The target is 6,7-dimethyl-8-ribityllumazine synthase from Candidatus Peregrinibacteria.

Target sequence: MRTTPPSTDLPNADPAWRIGIVYATYYKEEIAGLVDAATATLREAGVLEANVTLHPAPGSFEVPLIGRALADAKAVDALIGFGIIVQGETKHADLLATESARGIMDVQMRFGLPFAFEILHVHHLDQARERSVGPGSKGREAAYAVLHSLKELQRIRTM

Starting binder sequence: SFEEEYATFFDSLVNFDPSDSDAAKFFVGTLKRISEVDPDFAEEVYNRMSPKSQKVYDELKNQ

Predicted complex (target, then binder):
């Protein structure tokens, strides 16, 4: 029996943490749902609103490129990436999804900063909507992941 | 729309900055992996690249 799974409690954020949210611009209502849930979660944790910045990318594949530019400029302490890929609407949806995630991971490892992401790969847009808008939004989970990663990195770096 | 996102993806592969070595490694790696599952798509991208980008691709894919 696991006595203490990883906490689902929202950590107390350092209000000075600068979080860049990079979002694909296709499927605007669903993307807005992800962004809204992420920003609300970051505020709940104590991140100052002025320290959360929003950055459009043309599509999911460009999310890592824009994230890299922010990291390279030292503009952020962490990143969150959002995109939606509908299988029946993009000819190579599997490759687009896999390579977008690979690019995000490359940025995270190169710069040593958290880059949480939700690139929702679905067969129908309704499935993405279920995961993006309202209480089931994956935007909260992405913000949660980045906050916990920042907290643990902060602990490690001050050891 | 899916046509626009697909066109955006294709254009990103064609138009990466070949003088940015980190970007070049990422985009060339992506295209190399695509060529293993859809060589016609990868060939179309390659044929539309600038000569400089084609040279960078040729150099990196042989590593």
């Amino acid at each position: 029996m696991r006595t203490t799974p990883p906490s689902t409690d929202l950590p107390n954020a350092d209000p000075a943490w600068r979080i860049g949210i990079v979002y694909a611009t296709y499927y605007k209502e669903e993307i807005a749902g992800l962004v809204d849930a992420a920003t609300a979660t970051l505020r709940e944790a104590g991140v100052l609103e002025a320290n959360v910045t929003l950055h459009p990318a043309p599509g999911s594949f460009e999310v890592p490129l824009i994230g890299r530019a922010l990291a390279d400029a030292k503009a952020v302490d962490a990143l969150i990436g959002f995109g939606i890929i509908v299988q029946g609407e993009t000819k190579h949806a599997d490759l687009l999804a896999t390579e977008s995630a690979r690019g995000i991971m490359d940025v995270q490892m190169r710069f040593g900063l958290p880059f949480a992401f939700e690139i929702l790969h679905v067969h129908h847009l309704d499935q993405a909507r279920e995961r993006s808008v309202g209480p089931g939004s994956k935007g909260r989970e992405a913000a949660y992941a980045v906050l916990h990663s920042l907290k643990e990195l902060q602990r490690i770096r001050t050891m | 729309s899916f046509e626009e996102e697909y066109a955006t993806f294709f254009d990103s592969l064609v138009n990466f900055d070949p003088s940015d070595s980190d970007a070049a490694k990422f985009f060339v790696g992506t295209l190399k992996r695509i060529s293993e599952v859809d060589p016609d798509f990868a060939e179309e991208v390659y044929n539309r690249m600038s000569p400089k980008s084609q040279k960078v691709y040729d150099e990196l894919k042989n590593q």

Every structure and outcome here was predicted by a structural model, so treat them as plausible but untested.

## Trial 1: F9M

The first mutation, F9M in the binder's first helix, outperformed the starting design in silico. The phenylalanine had rested against target F61 and L96, and methionine kept both partners. So why the gain? Perhaps a flexible hydrophobic chain fitted between them more comfortably than a rigid ring. Meanwhile, target H92 gained contact with binder F2 and lost it with binder F41. This variant became the baseline.

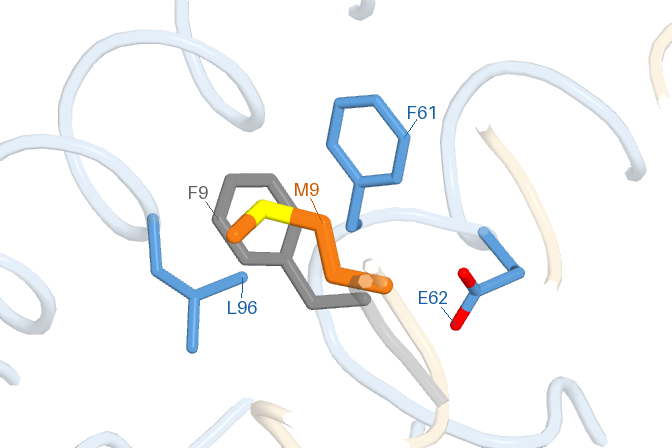
F9M beside target F61, E62 and L96, with the old side chain in gray, the new one in orange and target residues in blue. Throughout, dashed lines are the polar contacts of just the one model drawn; the text counts only contacts that most of the models share.

## Trial 2: D20S, F26L, I34V

Together, D20S, F26L and I34V were predicted to impair binding severely. In the baseline, the binder's loop residue D20 formed a salt bridge with target R68. On its second helix, F26 lay against target F61, R102 and G103, and I34 met target L95. The variant could not be placed reliably, so we can only suspect the lost charge, the smaller hydrophobic side chains, or both.

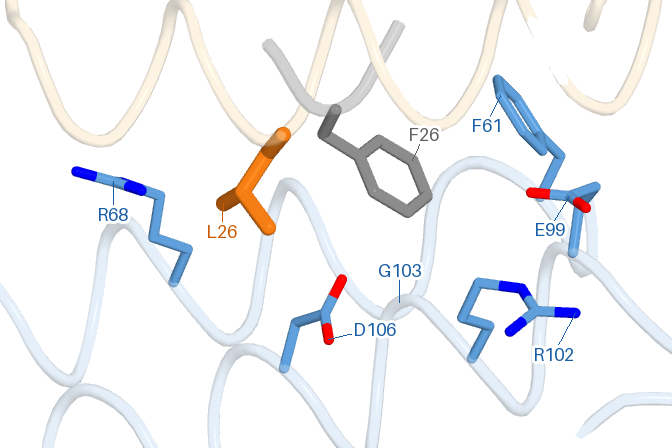
F26L among target residues including F61, R102, G103 and D106.

## Trial 3: Y6H, S12I, F26S

Next came Y6H, S12I and F26S, which underperformed badly in silico. Binder Y6 had touched target H92, and binder S12 had hydrogen-bonded to target E62 beside F61. Isoleucine has no hydroxyl for that bond, and serine at 26 offers little to replace an aromatic ring. Either loss could have mattered, but no dependable complex emerged to tell us. The baseline stood.

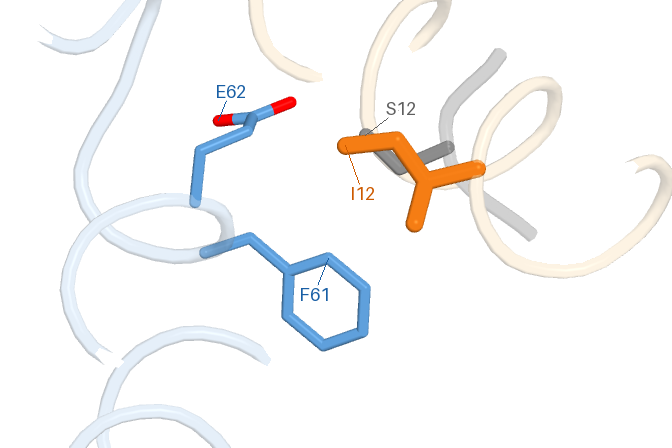
S12I next to target F61 and E62.

## Trial 4: E4P, Y6K, I34V

With E4P, Y6K and I34V, predicted binding was essentially unchanged. Proline kept the contact and backbone hydrogen bond with target Y26, probably because a helix tolerates proline near its start. Lysine still lay against target H92, and valine still reached target L95. Binder F2 slipped off target H92 and A93, and binder T8 traded its hydrogen bond to Y26 for simple contact. None of the mutations was kept.

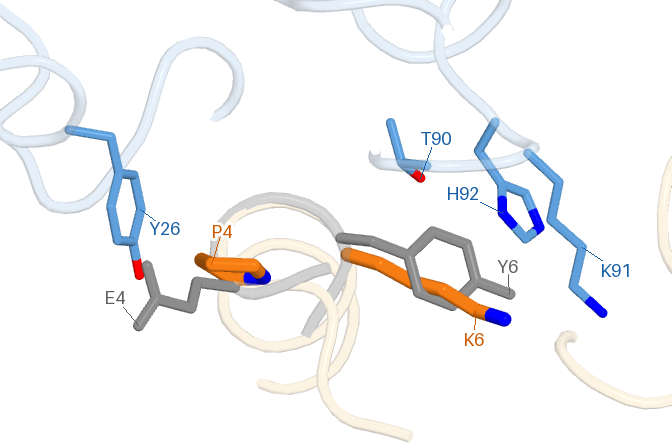
Y6K and E4P with target Y26, T90, K91 and H92.

## Trial 5: M9Q, F26A

The pair M9Q and F26A fell far short of the baseline in silico. Both original side chains had touched target F61, one from each of the binder's first two helices. Glutamine is about as long as methionine but polar, and alanine leaves only a methyl group. The variant had no trustworthy placement, plausibly because too much hydrophobic cover for F61 was gone, and it was dropped.

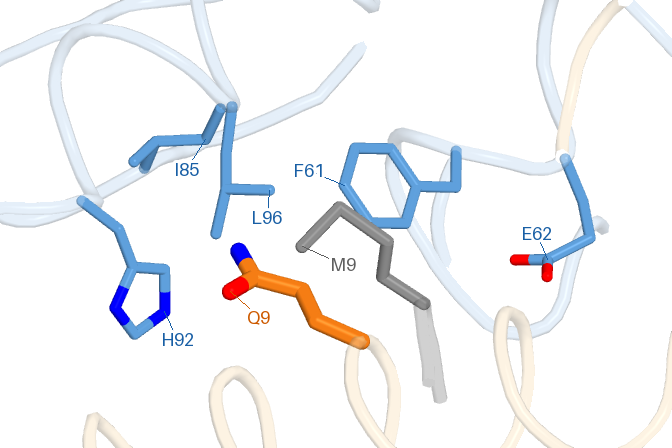
M9Q near target F61, I85, H92 and L96.

## Trial 6: E5K

A single charge reversal in the first helix, E5K, was predicted to impair binding. The glutamate had nestled among target Y26, G59 and L96, hydrogen-bonding to both the backbone and side chain of S60. Lysine gave up those bonds and lay against target Y26 and Y27 instead, while binder E4 and T8 lost interactions with Y26. This suggests the site favored a hydrogen-bond acceptor, which lysine's charged tip cannot supply. Glutamate stayed.

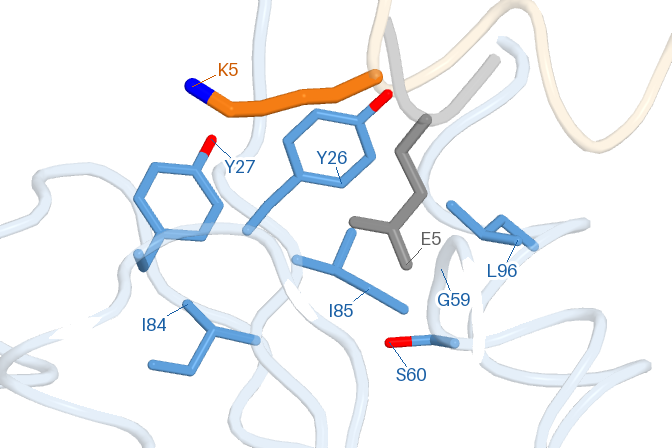
E5K with target Y26, Y27, G59, S60 and L96.

## Trial 7: E4Q, E5Q, T30S

The combination of E4Q, E5Q and T30S was predicted to improve binding. Look at position 5: glutamine preserved the bonds to target S60 and added one to the backbone of target I84. An amide can donate as well as accept hydrogen bonds, which may have suited this site better than a carboxylate.

Binder Q4 still touched target Y26, though without the backbone bond. In the second helix, S30 kept the bond to target E99 but let go of F61. Binder T8 also switched its hydrogen bond from target Y26 to E62. We cannot assign the gain to any one mutation, and all three entered the baseline.

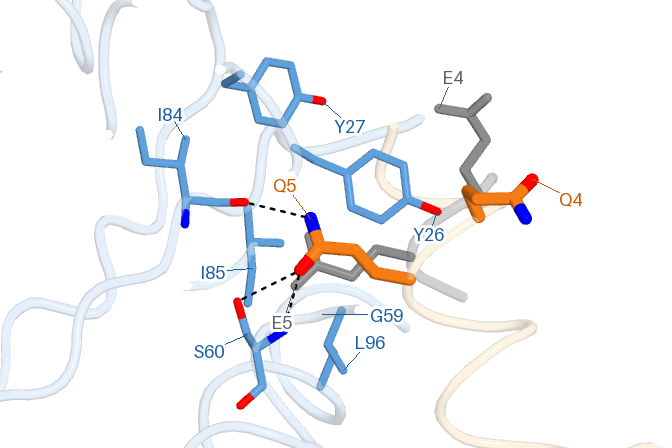
E5Q and E4Q beside target Y26, G59, S60, I84 and L96.

## Trial 8: S1A

At the binder's N-terminus, S1A made no appreciable difference in silico. Serine had only grazed target Y26 and Y27, and alanine found no lasting partner, as one might expect at the fringe of an interface. Binder F2 lost contact with target H92 and L96 at no evident cost. The baseline kept its serine.

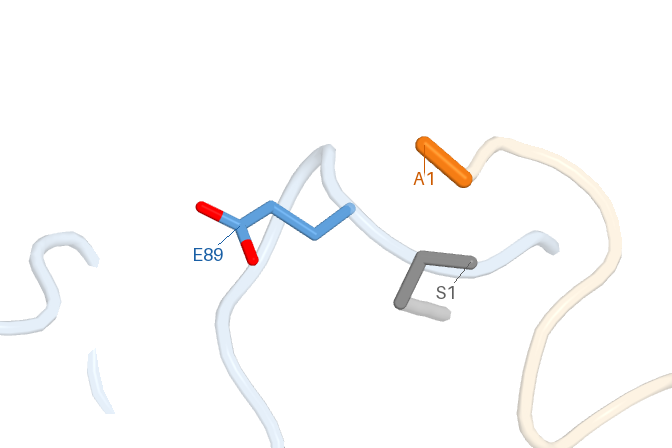
S1A near target E89, with the old binder superimposed on the new pose.

## Trial 9: M9Y, D38L

Combining M9Y with D38L gave a variant that greatly underperformed in silico. Tyrosine brought a bulky, polar-tipped ring to where methionine had fitted against target F61 and L96. In the loop after the second helix, leucine could not reproduce the hydrogen bond from binder D38 to target H92. Crowding and a lost bond are both reasonable guesses, but the binder's position was too uncertain to check. Neither mutation survived.

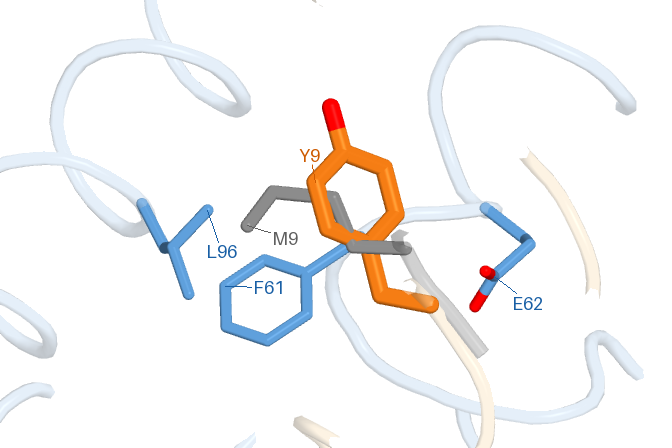
M9Y alongside target F61, E62 and L96.

## Trial 10: D20E, F26L

Here the mutations were D20E and F26L, and predicted binding suffered heavily. The longer acid at 20 retained the salt bridge to target R68. Leucine at 26, however, touched only target D106, whereas phenylalanine had spanned F61, R102 and G103. That points to the missing ring, in line with trials 2, 3 and 5, although position 26 had never changed alone. The baseline was retained.

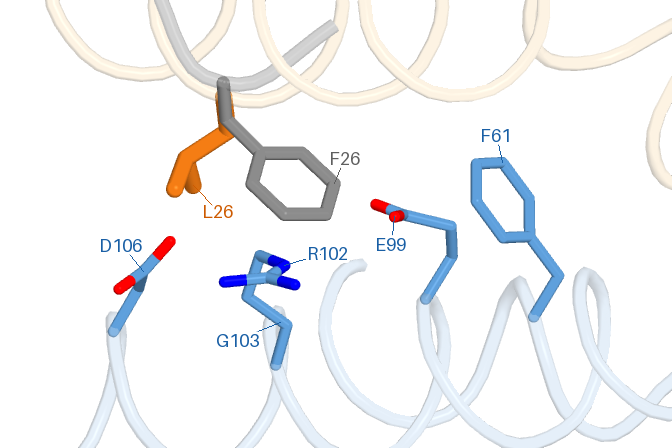
F26L with target F61, E99, R102, G103 and D106.

## Trial 11: S30D

On its own, S30D in the second helix was predicted to impair binding sharply. Serine had hydrogen-bonded to target E99. Aspartate touched target F61 but set a negative charge beside that glutamate, and one helical turn away, binder F26 lost contact with target F61 and R102. Repulsion probably replaced a favorable bond and disturbed the neighboring packing too. Serine remained.

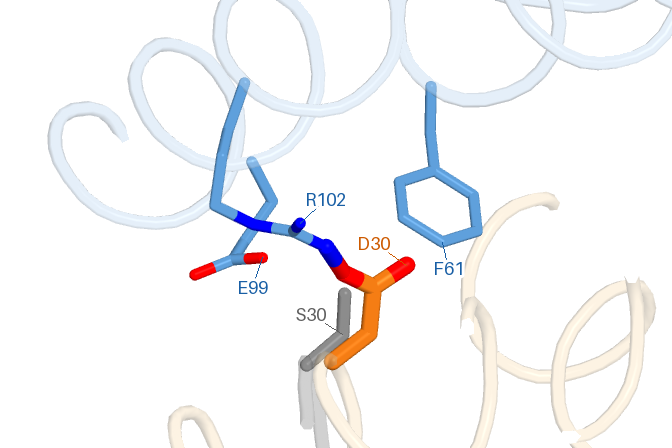
S30D beside target F61, E99 and R102.

## Trial 12: Q5H, Y6L, D38H

The variant carrying Q5H, Y6L and D38H underperformed by a wide margin in silico. With no credible new complex, we have only the old contacts to reason from. Histidine's ring may have been unable to match glutamine's bonds to target S60 and I84. The other mutations both altered partners of target H92: binder Y6, which also touched L95, and the hydrogen-bonding D38. All were discarded.

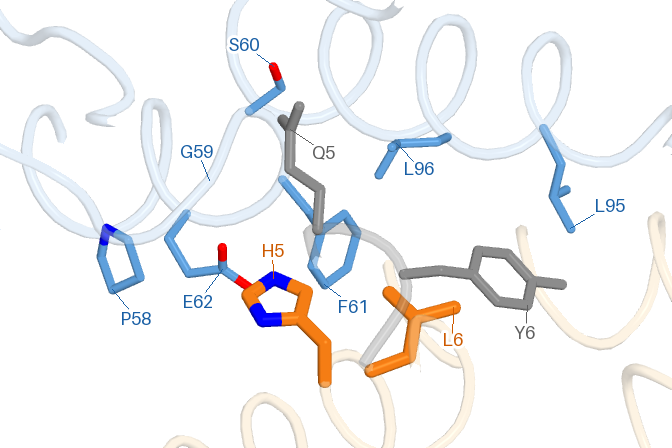
Q5H and Y6L near target G59, S60, L95 and L96, with the variant superimposed on the earlier design's pose.

## Trial 13: S1G, Q5L, S30M

S1G, Q5L and S30M together brought a steep drop in predicted binding. Position 1 had hardly engaged the target, so suspicion falls on the others. Leucine cannot make glutamine's side-chain bonds to target S60 and I84, and methionine lacks the hydroxyl that serine offered target E99. This remains an inference, since the variant's placement was unresolved. The baseline held.

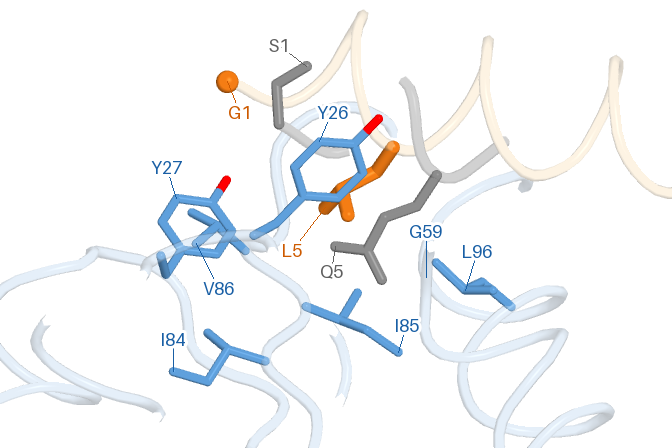
Q5L and S1G among target Y26, Y27, G59, I84 and L96.

## Trial 14: F26Y, F27Y

Adding hydroxyls to adjacent second-helix rings, through F26Y and F27Y, was predicted to impair binding. Both tyrosines still touched target F61. Binder Y26 also kept target G103 and bonded to the backbone of E99, though it lost R102. The contacts do not clearly explain the setback; perhaps partly burying the hydroxyls cost more than the new bond repaid. Both phenylalanines stayed.

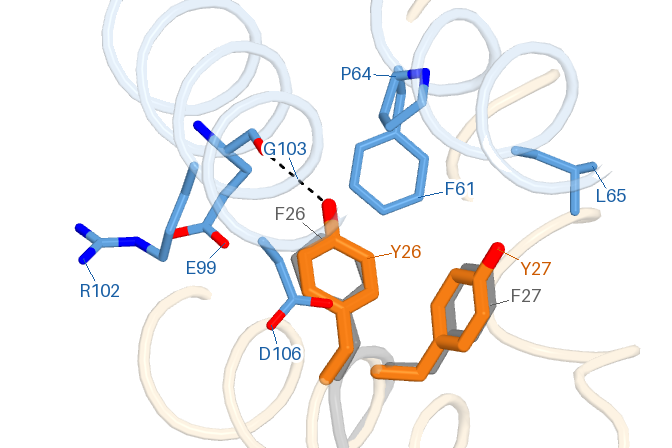
F26Y and F27Y with target F61, E99, R102 and G103.

## Trial 15: Y6I, M9N

Back in the first helix, Y6I and M9N underperformed severely in silico. Isoleucine held neither of tyrosine's partners, target H92 and L95, while the short, polar asparagine kept target L96 but lost F61. The whole binder shifted: its F10 now met F61, and its F2 left target H92, A93 and L96. Thinner packing along this helix may have unseated it, and the pair was rejected.

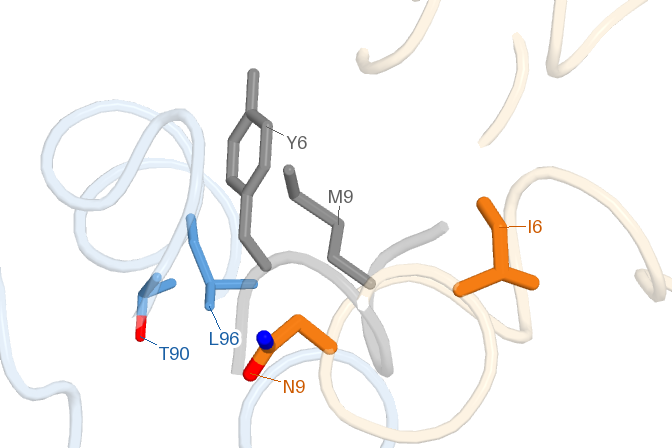
M9N and Y6I near target T90 and L96, with the old binder overlaid on the new pose.

## Trial 16: R33E, I34L, D38N

For R33E, I34L and D38N, the prediction was greatly impaired binding. Binder R33, in the second helix, had formed a salt bridge with target E99 while sitting near the like-charged R102. Reversing its charge might relieve one repulsion but would create another with E99. The other mutations reshaped the partners of target L95 and H92. No reliable arrangement was found to separate these effects, and nothing was carried forward.

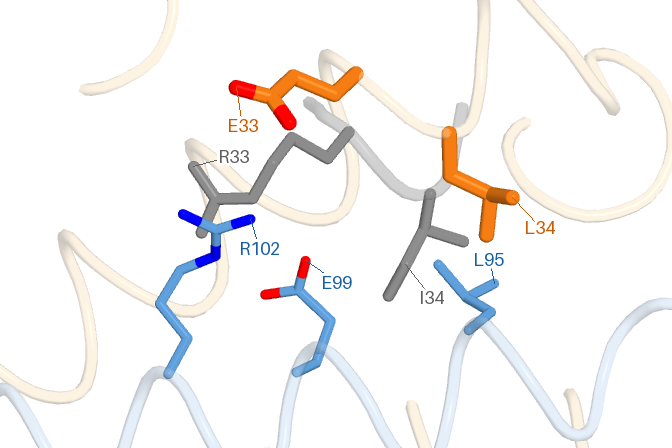
R33E and I34L by target L95, E99 and R102, with the variant overlaid on the earlier design's pose.

## Trial 17: Q5E, M9L, D22K

The set Q5E, M9L and D22K strongly underperformed the baseline in silico. Leucine preserved the contacts with target F61 and L96. Glutamate at 5 left target S60 and I84 for Y27, I85 and V86, although it had bonded to S60 in the starting design. Early in the second helix, K22 gave up aspartate's salt bridge to target R110 for one to D72, close to the positive R68. Either rearrangement could have been costly, and the baseline was unchanged.

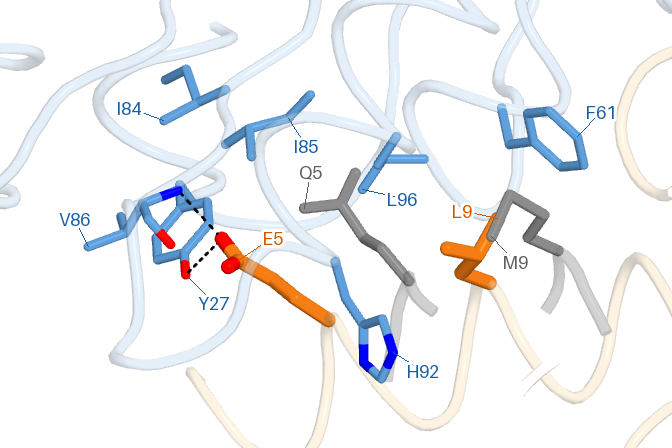
Q5E and M9L with target Y27, F61, I85, V86 and L96.

## Trial 18: F2L, T8S

Two first-helix mutations, F2L and T8S, outperformed the baseline in silico. Leucine stayed against target H92 and A93 but no longer reached L96. Serine kept the hydrogen bond to target E62 and gave up P58. Farther along, target E99 packed against binder S30 and I34 instead of R33, and binder D38 lost its packing with H92 while keeping the hydrogen bond. Smaller side chains may have let the helices settle better, though the contacts offer no clear cause. Both mutations joined the baseline.

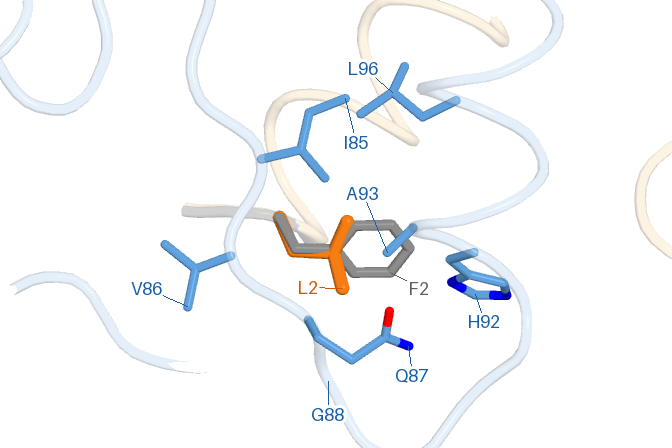
F2L near target Q87, G88, H92, A93 and L96.

## Trial 19: I34V

Tested alone, I34V left predicted binding about where it was. Valine, one carbon smaller, maintained the second helix's contact with target L95, while both it and binder S30 lost their packing against target E99. Apparently that packing mattered little, and either branched side chain could serve L95. Isoleucine was kept.

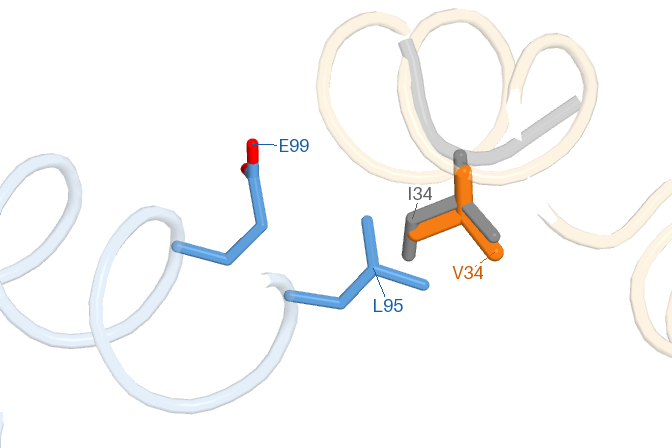
I34V beside target L95 and E99.

## The resulting design

The best design overall came from trial 18. It carried F2L, E4Q, E5Q, T8S, F9M and T30S, and it far outperformed the starting design in silico, with a confidently modelled interface.

Final binder sequence: SLEQQYASMFDSLVNFDPSDSDAAKFFVGSLKRISEVDPDFAEEVYNRMSPKSQKVYDELKNQ

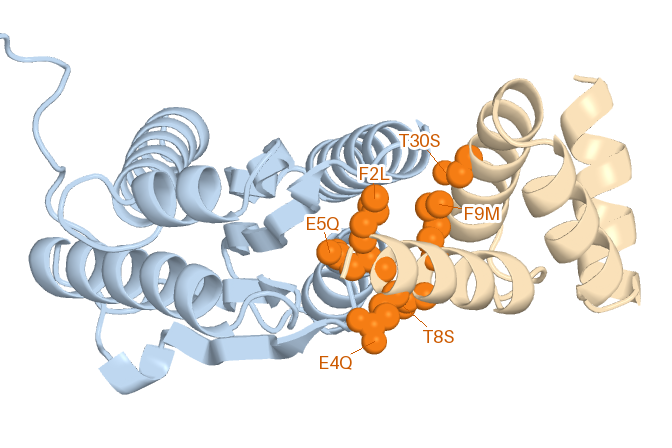
The final complex, with the target in pale blue, the binder in pale orange and side chains that differ from the start as orange spheres.

So what does this target want? The predictions favor hydrophobic cover for target F61, supplied by binder M9, L13, F26 and F27. At position 9, methionine did better than phenylalanine, and variants with glutamine, asparagine, tyrosine or leucine did poorly, though always alongside other mutations. With the same caveat, every variant that replaced binder F26 underperformed, even with tyrosine.

Around that center, the predictions favor well-matched polar groups. In the best design, binder Q5 bonded to target S60 and I84, while small hydroxyl side chains served target E62 from positions 8 and 12, and target E99 from position 30. Binder D20, D22 and R33 paired with target R68, R110 and E99, respectively, and binder D38 bonded to target H92. There appeared to be more freedom at binder positions 1 and 4, and medium-sized hydrophobic residues sufficed at 2 and 34.

The clearest things to avoid, each predicted to impair binding on its own, are lysine at position 5 and aspartate at position 30. More tentatively, the predictions argue against stripping hydrophobic contact from target F61, or replacing the hydrogen-bonding side chains around it with greasy ones.